# Nanobody replacements against a BIG2 domain-containing protein from Acidobacteriota

Target: MAIGILLAGFLLPSCGFKRKLVSITMIPSTATLTGPGVNIQFQAIGNYEHPPDHGDISNSVNWASAAPQIVTIDQAGLATSTTGCGTGITITATAHSDPHDSESGVVIGTATVAVAQPGGICP

Starting nanobody (both chains are numbered sequentially): QVQLVESGGGLAKPGGSLRLSCVATGTISSINFMGWYRQAPGKDRELVAEIKSDGFALYADSVKGRFTISRDDAKNAVYLQMSDLKSEDTAVYYCNIHLFEVIGGRPIKYDYWGQGTRVTVSS

In silico complex, binder last:
């Protein structure tokens, strides 16, 4: 009795078995924007295990500003000051540890922004 | 004009220890990532360990628990303490640094490599 196993039909392309994202490094980690309409580009650098590696994932993370009325951030990580003022404003970049599995863990990178206005005048 | 000078390689017996050192010289802003790669004969270069400016470190699975990476930012130096050495650790070890400067509101990456220091583990 010969048991032939056709493994070609059982060998699916590997998906979801990728490096594990373990942290996000924000570049820059702090910034001060002076005046309205000033731009700064943030980068999110993903740090991985298995094997260890890092890479730019700025276009693959969810970007958020803790105070968008003072500093906004777009989906590519470009921050823009408004006419508001503030210090200690958190910019976050959020991704799953496996980008192909929404059930995997959540990894968050943070940066801190201050917005100042010319002459120190804030509304 | 950044140069990396590695030292500390050489011959070790199995179970022995070596400490690799790498000092970056030249006009250098803050270094975001410092690390060690290795290349064994007939193999691709692999990341061994990397340490970020906040002290968070990543290791290849094959060296976890045996190797320790550390950095000294006052000296712009990175170290690799290698313990419980094995024959499979035989390779040329390369120091690597990455730094970013924000120019015109945009992060620019600078990447530098050392010349390599040979580690040989044999009876």
């Amino acid at each position: 009795m010969a048991i032939g196993i056709l493994l070609a039909g059982f060998l699916l392309p590997s998906c979801g078995f990728k490096r594990k994202l373990v942290s996000i490094t924000m570049i820059p980690s702090t910034a001060t924007l002076t005046g309205p309409g000033v731009n700064i580009q943030f980068q999110a650098i993903g740090n991985y295990e298995h094997p260890p590696d890092h890479g730019d994932i700025s276009n693959s993370v969810n970007w958020a500003s803790a105070a968008p009325q003072i500093v906004t951030i777009d989906q590519a990580g470009l921050a823009t000051s408004t006419t508001g003022c503030g210090t200690g404003i958190t910019i976050t970049a959020t991704a799953h540890s496996d980008p192909h599995d929404s059930e995997s863990g959540v990894v968050i990178g943070t940066a801190t922004v201050a917005v100042a206005q010319p002459g120190g005048i804030c509304p | 004009q950044v140069q990396l000078v590695e030292s500390g390689g050489g011959l070790a017996k199995p179970g022995g220890s070596l400490r690799l050192s790498c000092v970056a010289t030249g006009t250098i802003s803050s270094i975001n990532f410092m690390g060690w790669y290795r290349q064994a004969p007939g193999k691709d270069r692999e990341l061994v360990a990397e340490i970020k400016s906040d002290g968070f470190a990543l290791y290849a699975d094959s060296v976890k628990g045996r190797f320790t990476i550390s950095r000294d930012d006052a000296k712009n130096a990175v170290y690799l303490q290698m313990s419980d050495l094995k024959s499979e650790d035989t390779a040329v070890y390369y120091c690597n640094i990455h730094l970013f400067e924000v120019i015109g509101g945009r992060p620019i990456k600078y990447d530098y490599w050392g010349q390599g220091t040979r580690v040989t583990v044999s009876s």

All structures and binding effects here are model predictions, and experiments might show something different.

## Trial 1: F56R + K109Q

F56R + K109Q scores far below the starting design, which remains the current lead. In the binder, Phe56 of CDR2 rests against target Val22, while Lys109 of CDR3 has no stable contact. The variant cannot be placed reliably on the target, so its new contacts are unknown and neither replacement can be singled out.

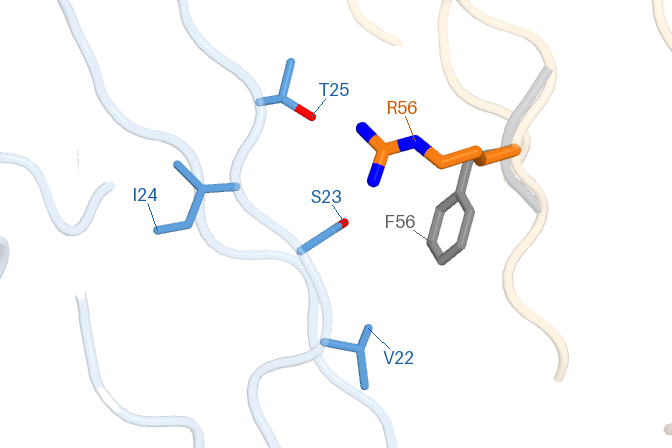
F56R overlaid on the earlier pose near target Val22, Ser23 and Thr25, with the old side chain gray, the new one orange and target residues blue. Dashes in these pictures mark polar contacts in a single prediction; the text follows the consensus of the predictions, so the two can differ.

## Trial 2: F56H + L58F

The predicted effect of F56H + L58F is strongly negative. Histidine puts a smaller, more polar ring where binder Phe56 meets target Val22. Phenylalanine adds bulk at CDR2 Leu58, which grazes target Val22, Asn47 to Glu49, Pro52 and Asp53. Either might disturb the fit, but no dependable binding arrangement emerges to show how.

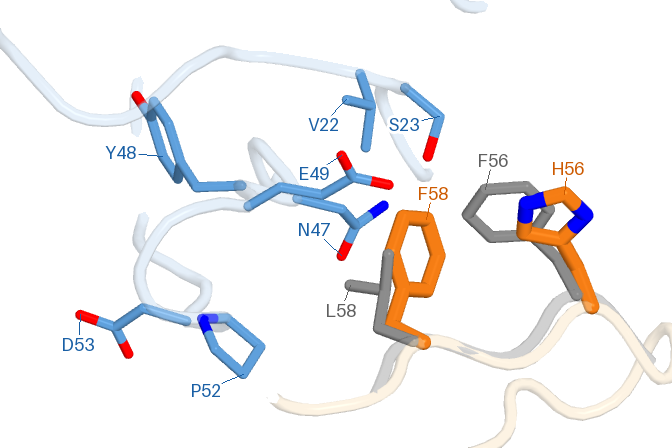
F56H + L58F overlaid on the earlier pose, near target Val22, Asn47, Tyr48 and Pro52.

## Trial 3: N32L + F56Q

N32L + F56Q is predicted to be highly deleterious. Binder Asn32, in CDR1, lies against target Ile27, so leucine might seem a natural partner there. However, it comes with the loss of the ring that covers target Val22, and the modelled complex becomes too uncertain to separate the two effects.

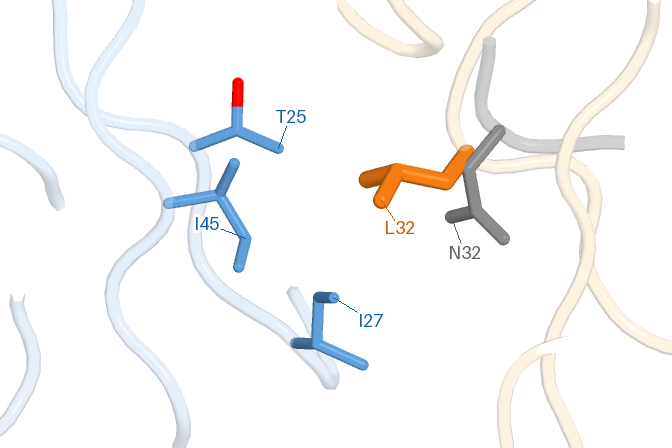
N32L beside target Thr25, Ile27 and Ile45.

## Trial 4: F100S + G105R

With F100S + G105R in CDR3, the design scores far below the current lead. Binder Phe100 covers target Ile27 and Ile45, and Gly105 makes a backbone-to-backbone hydrogen bond with target Gln41. Serine offers little hydrophobic surface, and arginine may not tolerate the loop geometry that glycine allows. Both explanations are tentative, as the variant has no well-defined position on the target.

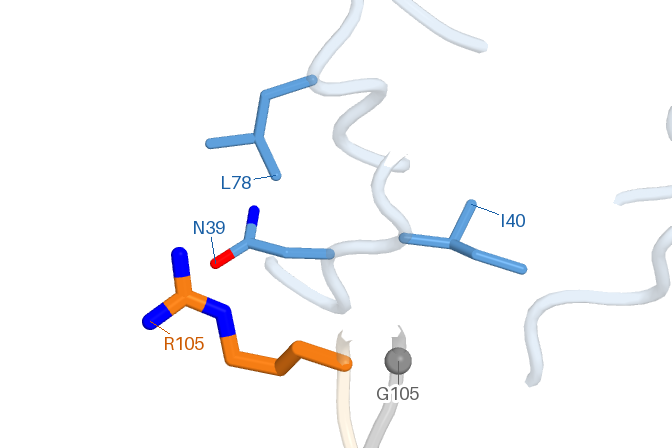
G105R near target Asn39, Ile40 and Leu78.

## Trial 5: K52P + F100Y

K52P + F100Y has a positive predicted effect and becomes the current lead. In CDR2, Lys52 lies against target Asn47, whereas proline only brushes Asn47 and Thr25. Binder Leu58 now settles against Asn47. Tyr100 retains the contact with target Ile27, though not the one with Ile45.

Proline may stiffen CDR2 or make room for Leu58, while tyrosine preserves an aromatic face. The gain belongs to the pair, and both replacements carry forward.

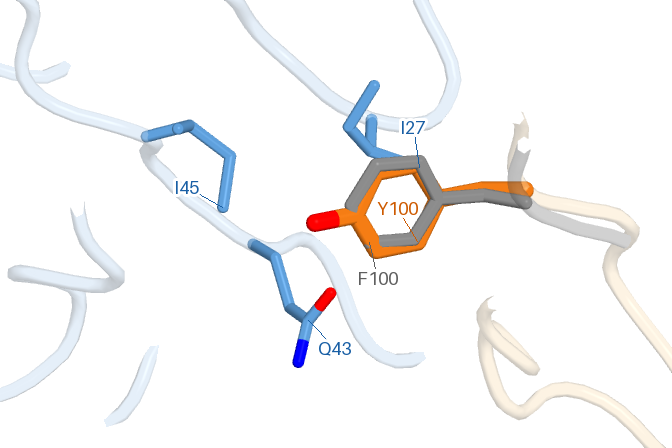
F100Y beside target Ile27, Gln43 and Ile45.

## Trial 6: P107K

P107K alone scores far below the current lead. Binder Pro107, in CDR3, nestles against target Ile27, Gln41 and Gln43, and with lysine there the complex is no longer modelled convincingly. Proline probably supplies both a compact nonpolar surface and a restrained backbone, neither of which a long, flexible, charged residue reproduces.

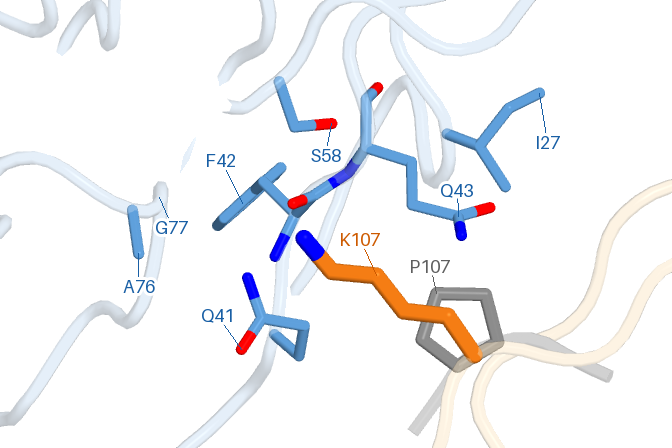
P107K overlaid on the earlier pose, near target Ile27, Gln41 and Gln43.

## Trial 7: L58K

For L58K, the predicted effect is strongly negative. Binder Leu58 sits against target Asn47, and the lysine variant finds no reliable placement. Target Glu49 and Asp53 are nearby, but nearby acids do not guarantee a useful salt bridge. Leucine's branched, nonpolar shape seems to suit this spot better.

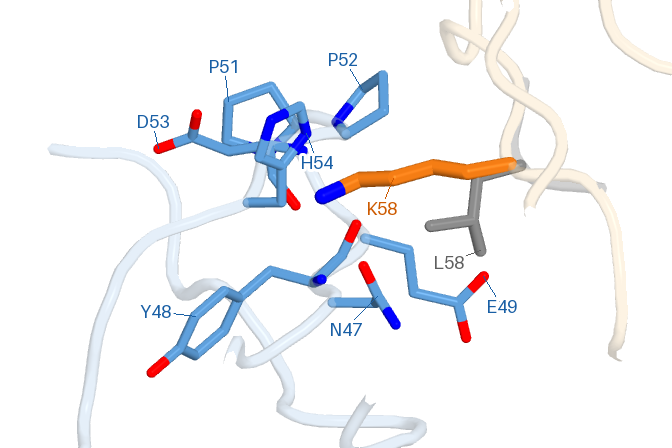
L58K overlaid on the earlier pose, near target Asn47, Glu49, Pro52 and Asp53.

## Trial 8: V102D + P107L

V102D + P107L is predicted to be severely deleterious. In CDR3, Val102 contacts target Pro28 and Ile40, a nonpolar patch where aspartate would likely shed water without finding a partner. Leucine keeps position 107 hydrophobic but gives up the proline ring that fits against target Ile27, Gln41 and Gln43. The binding geometry is unresolved, and either replacement could be responsible.

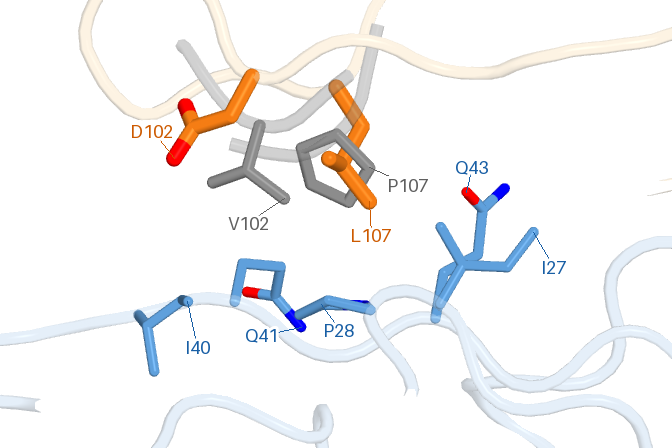
V102D + P107L beside target Ile27, Pro28, Ile40, Gln41 and Gln43.

## Trial 9: Y100N

Y100N drops the design far below the current lead. The ring of binder Tyr100 lies on target Ile27, and exchanging it for a short amide leaves no trustworthy model of the complex. This single replacement suggests that the site needs a broad hydrophobic surface, consistent with the earlier variant containing Ser100.

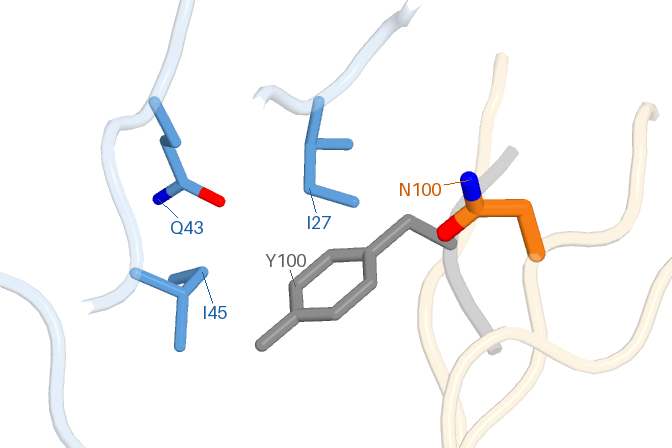
Y100N overlaid on the earlier pose, near target Ile27, Gln43 and Ile45.

## Trial 10: F33D

The predicted effect of F33D is large and negative. Binder Phe33, in CDR1, spans target Thr25, Ile45 and His54, and the aspartate variant has no clear binding position. A small carboxylate probably cannot cover the same surface, and burying its charge beside Ile45 would be costly.

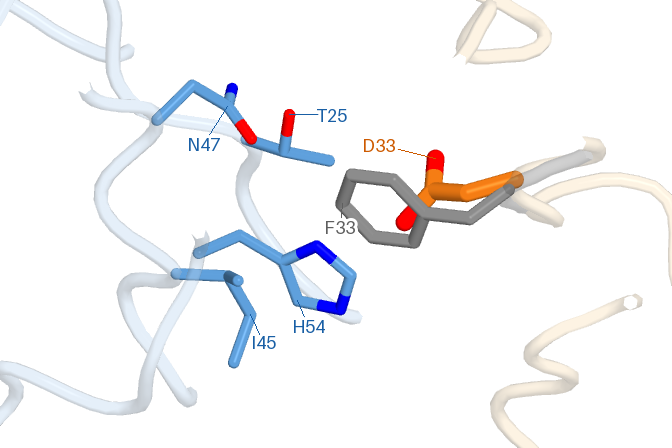
F33D overlaid on the earlier pose, near target Thr25, Ile45, Asn47 and His54.

## Trial 11: P52E + R106T

P52E + R106T scores below the current lead. Where binder Pro52 only skims target Thr25 and Asn47, glutamate hydrogen-bonds to both, and binder Phe56 gains a contact with target Ser23. CDR3 position 106 just grazes target Gln41 as either arginine or threonine.

Meanwhile, binder Asn32 loses target Ile27 and binder Phe33 loses target His54. The new hydrogen bonds may not repay the disturbed CDR1 packing, although a contribution from R106T cannot be excluded.

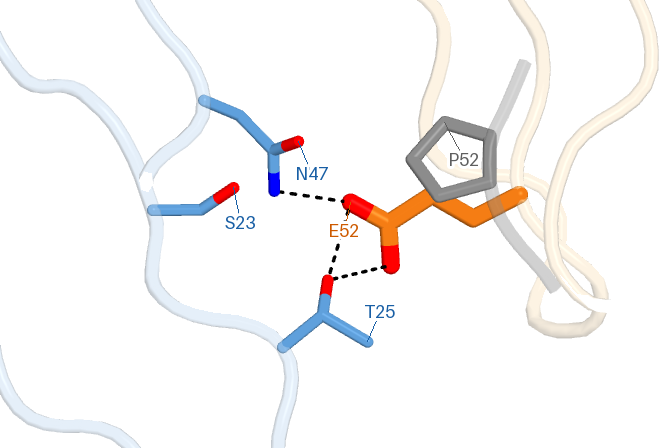
P52E beside target Ser23, Thr25 and Asn47.

## Trial 12: L58P + Y100F

L58P + Y100F is predicted to be deleterious. Binder position 58 trades its contact with target Asn47 for one with target Pro52, while Phe100 touches target Ile27 just as tyrosine does. The visible change is at 58, where proline could also strain the backbone, but the loss of the tyrosine hydroxyl may matter too.

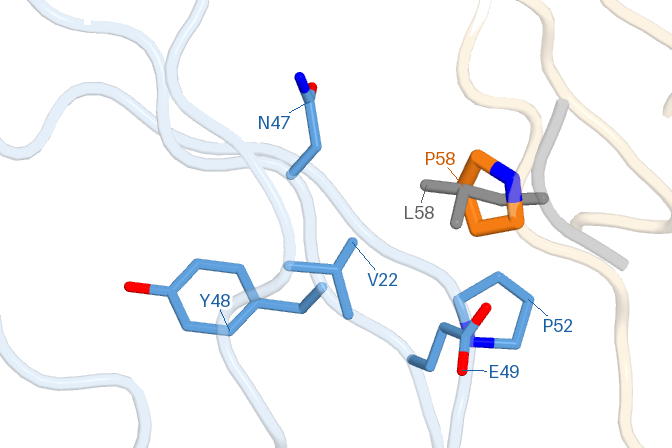
L58P near target Val22, Asn47, Tyr48 and Pro52.

## Trial 13: N32T

N32T is predicted to be neutral, and the current lead keeps Asn32. Threonine maintains the contact with target Ile27, and binder Phe33 picks up target Asn47. Either small polar side chain appears adequate here, and the extra contact brings no evident advantage.

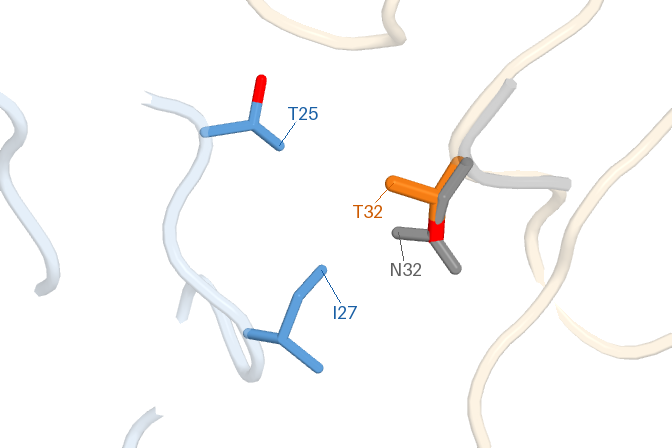
N32T beside target Thr25 and Ile27.

## Trial 14: H98G

H98G scores above the current lead and takes its place. Binder His98, in CDR3, both hydrogen-bonds to target His54 and lies against it, whereas glycine makes no lasting contact. Elsewhere, binder Pro52 closes in on target Asn47.

The contacts do not fully explain this gain. Removing the side chain may relieve crowding around His54 or let CDR3 settle more comfortably.

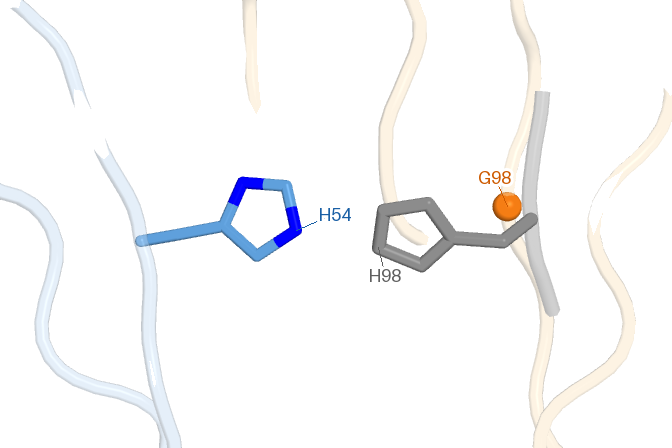
H98G next to target His54.

## Trial 15: E50L + F56R

E50L + F56R is predicted to be beneficial and becomes the current lead. In CDR2, Glu50 touches and hydrogen-bonds to target His54, and leucine keeps the touch without the bond. Arg56 gives up the contact with target Val22 and forms no steady substitute, while binder Pro52 eases away from target Asn47.

Leucine may help by avoiding a partly buried charge beside His54, but neither replacement is tested alone. F56R also appears in the strongly negative first trial, so its effect may depend on the surrounding sequence, or K109Q may account for that loss.

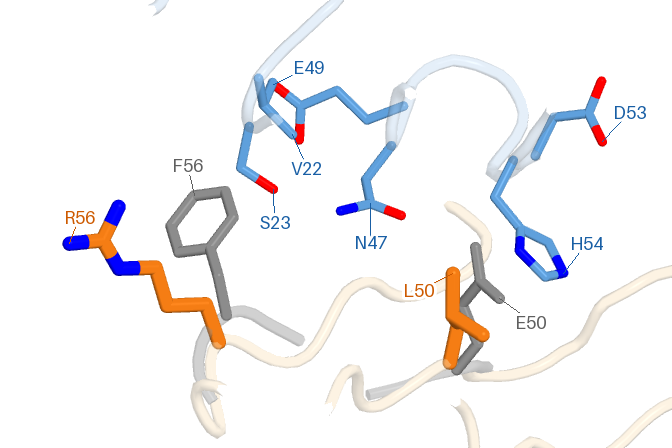
E50L + F56R near target Val22, Asn47, Glu49, Asp53 and His54.

## The final design

The best design overall carries E50L + K52P + F56R + H98G + F100Y. It scores far above the start, and its interface is predicted with moderate confidence.

Final sequence: QVQLVESGGGLAKPGGSLRLSCVATGTISSINFMGWYRQAPGKDRELVALIPSDGRALYADSVKGRFTISRDDAKNAVYLQMSDLKSEDTAVYYCNIGLYEVIGGRPIKYDYWGQGTRVTVSS

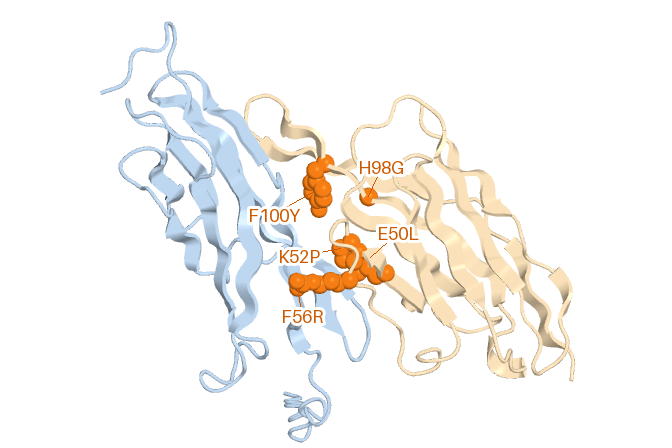
The whole final complex, with the target pale blue, the binder pale orange and side chains that differ from the start shown as orange spheres.

## What this target wants from a binder

The predictions favor hydrophobic coverage of the target strands around Thr25, Ile27 and Ile45. Binder Phe33 and Tyr100 provide it in the final design, both reaching Ile45, and a small polar or charged residue at either position is strongly disfavored. Beside them, position 32 accepts asparagine or threonine against target Ile27.

In CDR3, the models favor Pro107 against target Ile27, Gln41 and Gln43. Val102 on target Pro28 and Ile40, and Gly105 bonded to the Gln41 backbone, also look worth keeping, though they are only changed in pairs.

In CDR2, leucine is favored at 58, where it ends up against target Val22 and Asn47. The best design combines it with Pro52 and needs no aromatic ring at 56. Around target His54, the predictions favor less bulk at binder position 98 and are compatible with nonpolar leucine at 50. The framework adds Leu47 and Ala60 against target Pro52 and a hydrogen bond from Asp61 to target His50, all untested.

The predictions argue against putting charges at binder positions 33, 58 and 107, and against pursuing hydrogen bonds for their own sake. A variant that gains them to target Thr25 and Asn47 scores lower, while both variants that give one up at His54 score higher.